A methionine lodged between two cysteines, in a Cys-Gly-Met-Cys motif, marks the site on this target, a glutaredoxin domain-containing protein from flowering plants (Mesangiospermae). The binder is a helical miniprotein of 85 residues. Every structure and every effect on binding described here is computed, not measured.

Target sequence: MDKVIMKLASERAVVVFVRSNCGMCHAVTSLLQGELGVNAAVHELDKDPRGRDMERELSRRLGGAAVPAVFVGGSLVGGTNRVMSLHLAGDLVPMLKNAGALWL

Starting binder: SSERKVDIAKKILRLLMEFLEGAEASGDIKGWRQSFIFIIAFLGTIYDMVKDKIKGVSKETAEEVLRIFSDVREKAESLLKIANN

Predicted complex (target, then binder):
Amino acid sequence: MDKVIMKLASERAVVVFVRSNCGMCHAVTSLLQGELGVNAAVHELDKDPRGRDMERELSRRLGGAAVPAVFVGGSLVGGTNRVMSLHLAGDLVPMLKNAGALWL
Amino acid sequence: SSERKVDIAKKILRLLMEFLEGAEASGDIKGWRQSFIFIIAFLGTIYDMVKDKIKGVSKETAEEVLRIFSDVREKAESLLKIANN
Repeated sequence: MDKVIMKLASERAVVVFVRSNCGMCHAVTSLLQGELGVNAAVHELDKDPRGRDMERELSRRLGGAAVPAVFVGGSLVGGTNRVMSLHLAGDLVPMLKNAGALWL
Repeated sequence: SSERKVDIAKKILRLLMEFLEGAEASGDIKGWRQSFIFIIAFLGTIYDMVKDKIKGVSKETAEEVLRIFSDVREKAESLLKIANN
């Protein structure tokens, strides 16, 4: 399962694993795509037959809720709290630029 | 800068409010209980990260972000109360 997640997470500069019925997932994707203009790939676990196994692995790696799970440059950044806290700290935009997800 | 950090906080708060309004409209408020709990706790985190910067911005900017803080808190607490019934 770890190989499947890492392959999907490496396909774009930013990949977000979500469930379609997840409110915090919508907040995080709106931040990335709407506010920051990132072309993030969004992978819906509830629409993948491997979704339950992927959720289990993501929950293990995050130490809590499995979604949203944000990968930047193929590396797990974190969930809602981590991503929004990084943005407030001024660290999210540089991270996205370093991964080629943003220009300017 | 104080203006930039307060602006980021304001945008995050608006995203949280959009979620809360959508959850209210969904008709499944109980299904979002954990999200309401998260938001209430996260408001404290946001405030702690920006509280010193709020005093460094215009009065109008400070009043706006604090109003949004209050609105998000009130909505999340109201929905959590409903979800706990």

Each round makes one substitution in the template, meaning the best design so far, and is judged against it.

## Round 1: position 78

The substitution p.Ser78Ala alters a serine on binder helix 3 that has no stable contact with the target. It is predicted to be harmless but brings no gain, so the template stays. Alanine makes no lasting contact either. Binder Lys11 loses its contact with target Glu35, apparently at little cost.

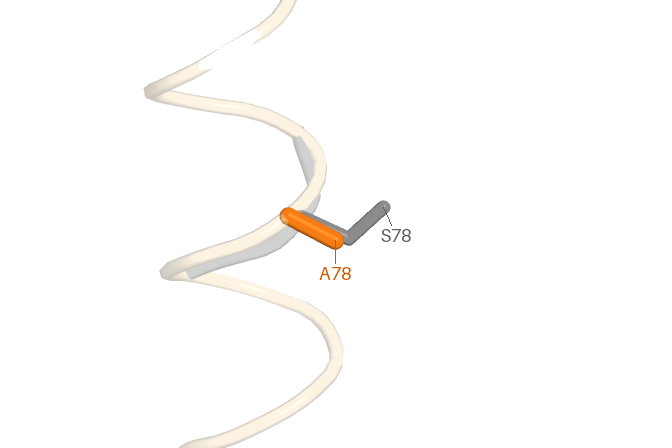
The p.Ser78Ala site, with the old side chain gray and the new one orange; target residues, blue in other close-ups, are too distant to appear. These views use one predicted model apiece and draw its polar contacts as dashes; some don't hold up in repeat predictions, and the text doesn't count them.

## Round 2: position 12

Ile12, on binder helix 1, rests against target Met84 and Leu88. Replacing it, in p.Ile12Ser, is predicted to be severely damaging. No reliable binding arrangement emerges, probably because a small polar side chain cannot cover these hydrophobic residues.

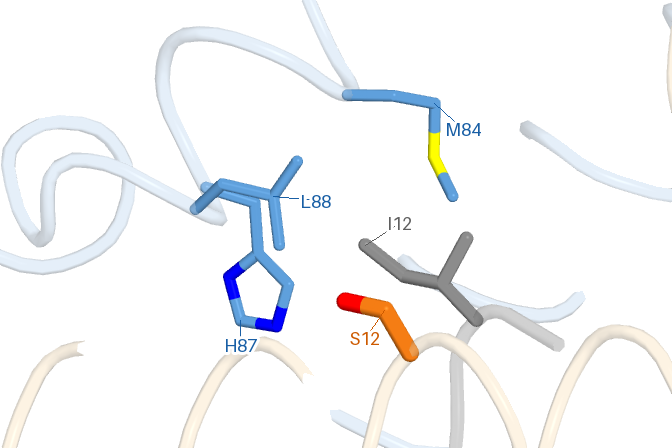
The p.Ile12Ser site beside target Met84, His87 and Leu88.

## Round 3: position 12

With p.Ile12Gln, glutamine replaces the same isoleucine next to target Met84 and Leu88. The variant comes out far behind in the prediction and cannot be placed with confidence. Glutamine is longer than serine, so the shared problem seems to be polarity more than reach.

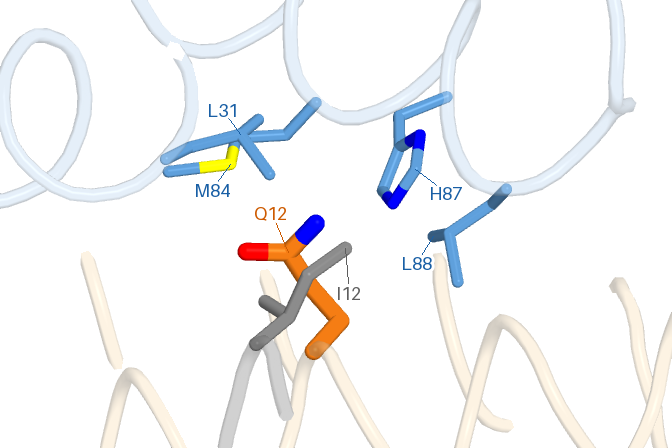
The p.Ile12Gln site with target Leu31, Met84, His87 and Leu88.

## Round 4: position 8

Binder Ile8 contacts target His87 and Leu88, and p.Ile8Leu exchanges it for its isomer. This is expected to reduce affinity sharply, and the modelled complex becomes uncertain. Leucine is similarly hydrophobic but branches farther from the backbone, so shape may matter, although the contacts do not explain so large an effect.

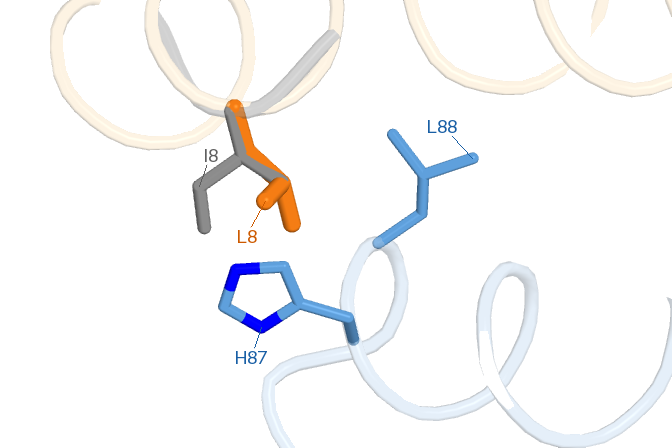
The p.Ile8Leu variant laid onto the template's pose, near target His87 and Leu88.

## Round 5: position 42

On binder helix 2, p.Phe42Leu removes a ring that lies against target Asn81 and Met84. The change is predicted to be harmful. Leucine keeps the contact with Met84 but misses Asn81, suggesting that it spans too little of this surface.

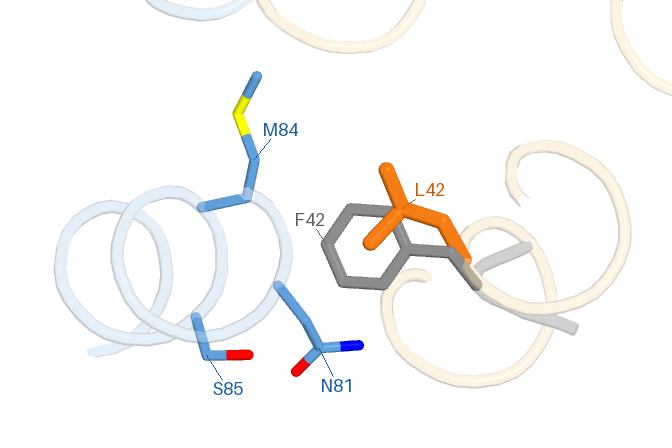
The p.Phe42Leu site with target Asn81, Met84 and Ser85.

## Round 6: position 15

Binder Leu15 meets target Leu31, and p.Leu15Ser puts a short polar group in its place. A large reduction in affinity is expected. No dependable complex is modelled, plausibly because the two leucines shield each other from water and help hold helix 1 on the target.

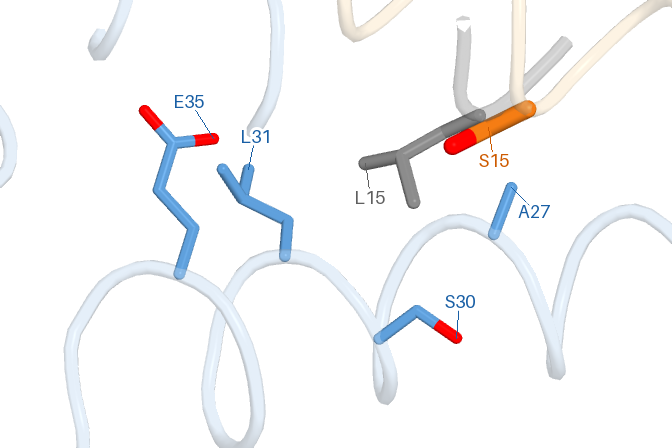
The p.Leu15Ser site facing target Ala27, Ser30, Leu31 and Glu35.

## Round 7: position 38

The substitution p.Phe38Ile replaces a helix 2 ring touching target Met24, Thr80 and Asn81. It is predicted to be very harmful. Isoleucine retains only Met24, while binder Lys11 parts from target Glu35 and binder Phe19 from target Met24. The shorter, branched side chain probably cannot bridge the two target helices in this pose.

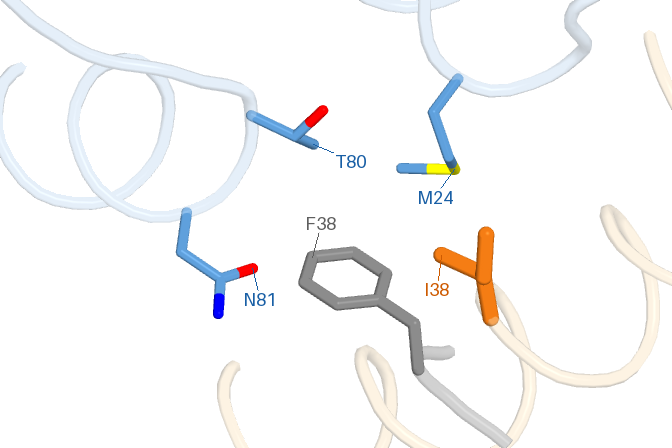
The p.Phe38Ile site with target Met24, Thr80 and Asn81.

## Round 8: position 12

In p.Ile12Phe, an aromatic ring replaces the isoleucine that contacts target Met84 and Leu88. This variant comes out far ahead in the prediction and becomes the template.

The binder shifts on the target, and Phe12 settles among target Met24, Ala27, Val28, Leu31, Thr80 and Met84. The ring appears to fill a largely hydrophobic pocket between helices, consistent with the poor showing of serine and glutamine. Binder Leu15 now reaches target Ser30, binder Leu16 reaches target Ala27, and binder Ser35 hydrogen-bonds to the backbone of target Gly23. In exchange, binder Lys11, Phe19 and Trp32 lose target Glu35, Met24 and Gly23, respectively.

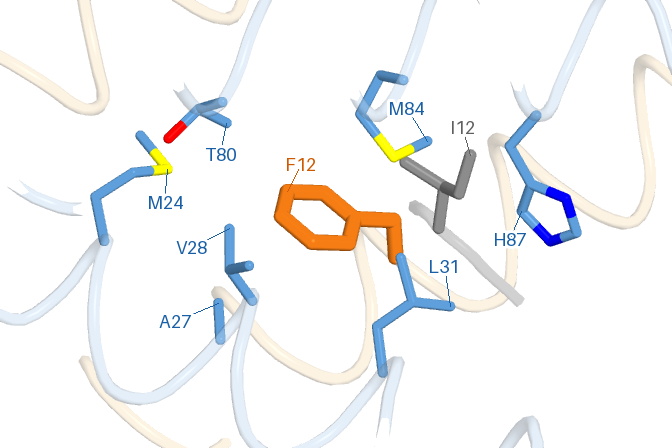
The p.Ile12Phe site among target Met24, Ala27, Val28, Leu31, Thr80, Met84 and His87.

## Round 9: position 9

Binder Ala9 only grazes target Leu88. Enlarging it through p.Ala9Leu is predicted to be damaging. Leucine does pack against Leu88, and binder Phe42 gains target Asn81, but binder Lys5 loses its hydrogen bond to the Leu88 backbone. Binder Phe12 and Trp32 also lose target Leu31 and Cys22, respectively. The added bulk may nudge the binder out of its seat.

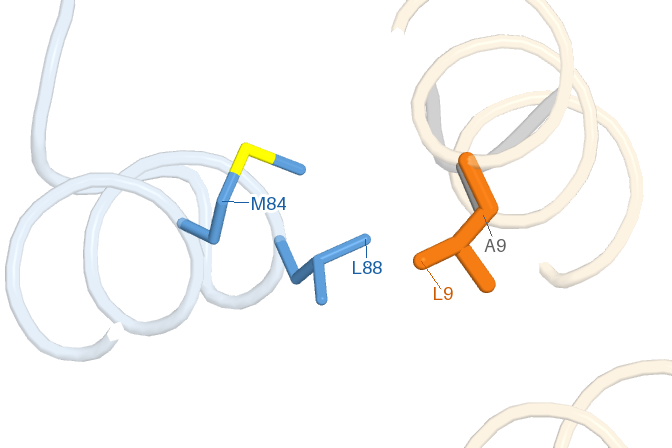
The p.Ala9Leu site beside target Met84 and Leu88.

## Round 10: position 35

Binder Ser35 hydrogen-bonds to the backbone of target Asn21 and Gly23. The p.Ser35Tyr variant falls far behind in the prediction, with no convincing placement on the target. Helix 2 runs close to the target backbone here, likely leaving room for a hydroxyl but not for one carried on a ring.

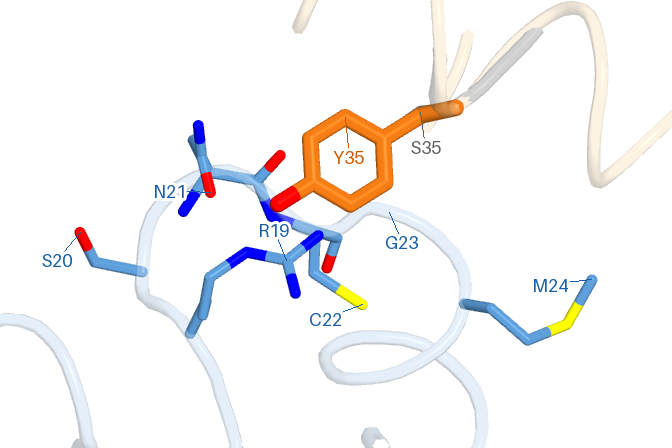
The p.Ser35Tyr variant laid onto the template's pose, beside target Arg19 through Met24.

## Round 11: position 46

In the current template, binder Ile46 just brushes target Met84. The substitution p.Ile46Phe is expected to enhance affinity and is carried forward. Phe46 packs against Met84, while binder Phe42 gives up that contact. Greater reach and the favorable pairing of a ring with methionine sulfur may account for the gain.

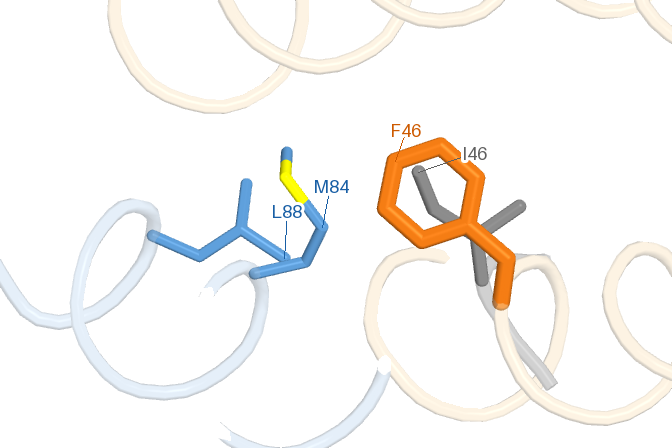
The p.Ile46Phe site with target Met84 and Leu88.

## Round 12: position 42

Binder Phe42 now sits against target Met24 and Thr80, and p.Phe42Ser removes its ring. The result comes out behind in the prediction. Serine scarcely reaches Met24. Binder Phe38 picks up that methionine, but binder Phe12 loses target Leu31 and binder Trp32 loses target Cys22. Together with the leucine variant, this suggests that position 42 needs a broad nonpolar face.

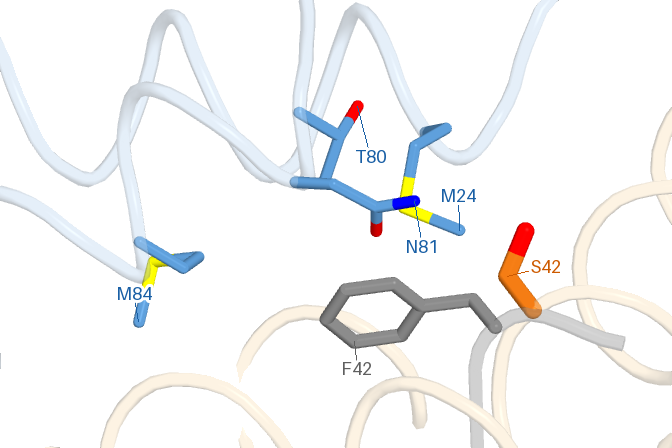
The p.Phe42Ser site with target Met24, Thr80, Asn81 and Met84.

## Round 13: position 19

The substitution p.Phe19Ala trims a helix 1 ring lying on target Gly23 down to a methyl group. It is predicted to be advantageous and joins the template. Alanine still contacts Gly23. Binder Trp32 regains Gly23 and forms a hydrogen bond to target Asn21, and binder Phe38 meets target Ala65. Meanwhile, binder Phe12 loses target Met24, and binder Ser35 loses its bond to the Asn21 backbone. Removing bulk probably lets Trp32 fit more closely.

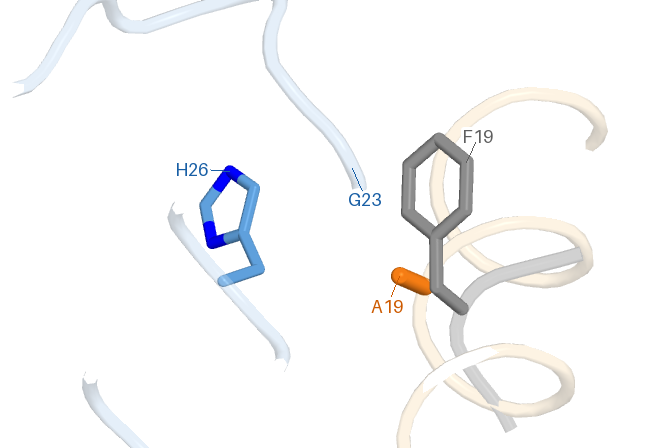
The p.Phe19Ala site next to target Gly23 and His26.

## Round 14: position 16

Binder Leu16 lies against target Met24 and Ala27. Shortening it with p.Leu16Ala is predicted to be highly damaging. Alanine keeps only a glancing contact with Ala27. Binder Met49 gains target Met84, but binder Trp32 and Ile39 lose target Gly23, and binder Phe42 loses target Asn81. The leucine seems to support packing across both binding helices.

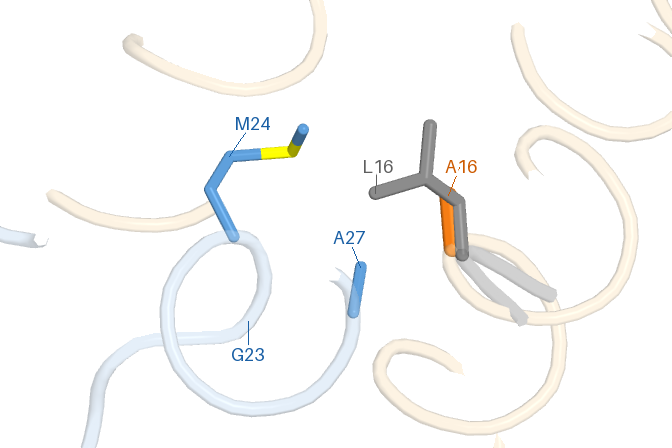
The p.Leu16Ala site with target Gly23, Met24 and Ala27.

## Round 15: position 31

Binder Gly31 hydrogen-bonds through its backbone to target Asn21. Adding a side chain with p.Gly31Gln is predicted to be tolerated, without benefit, and the template keeps glycine. Glutamine also bonds to Asn21, so the exchange is probably an even one.

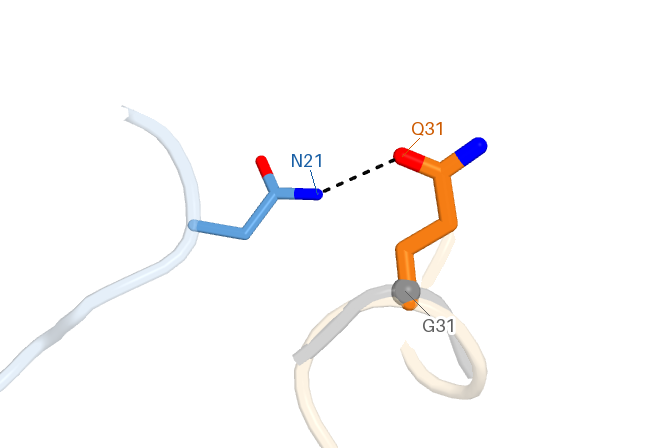
The p.Gly31Gln site beside target Asn21.

## Round 16: position 31

With p.Gly31Asp, a negative charge replaces the same glycine bonded to target Asn21. Affinity is expected to stay about the same, and the substitution is not kept. Aspartate makes only marginal contact with Asn21, which suggests that a hydrogen bond from this position contributes little.

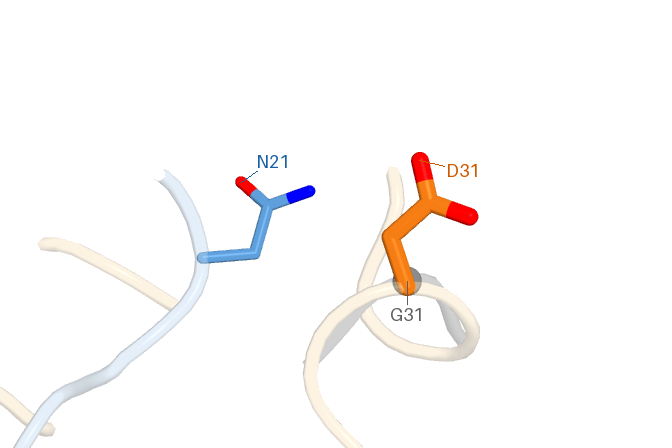
The p.Gly31Asp site beside target Asn21.

## What the predictions favor

The best design is p.Ile12Phe + p.Phe19Ala + p.Ile46Phe. It comes out far ahead of the start in the prediction, with a confidently modelled interface.

Final binder: SSERKVDIAKKFLRLLMEALEGAEASGDIKGWRQSFIFIIAFLGTFYDMVKDKIKGVSKETAEEVLRIFSDVREKAESLLKIANN

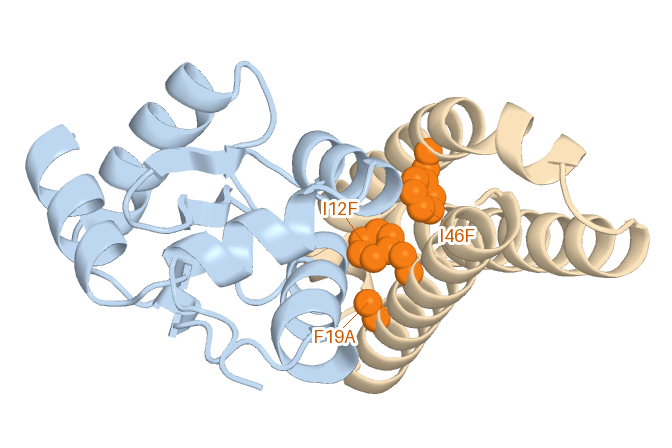
The whole final complex, with the target pale blue, the binder pale orange and the side chains that differ from the start as orange spheres.

The predictions favor a hydrophobic face on binder helix 1. Phe12 occupies the pocket lined by target Ala27, Val28, Leu31, Thr80 and Met84. Around it, Ile8 covers target His87 and Leu88, Leu15 meets target Leu31, and Leu16 meets target Met24 and Ala27. On helix 2, aromatic rings are preferred at position 42, against target Met24, Thr80 and Asn81, and at position 46, against target Met84. A ring is also preferred at 38, though this was tested only in the starting pose.

Near target Asn21 and Gly23, the models favor small binder residues, alanine at 19 and a hydrogen-bonding serine at 35, alongside Trp32, whose own contribution is untested. Binder positions 31 and 78 accept the substitutions tried. The changes to avoid are polar residues at 12, 15 or 42, a shortened side chain at 16, leucine at 8, and added bulk at 9 or 35.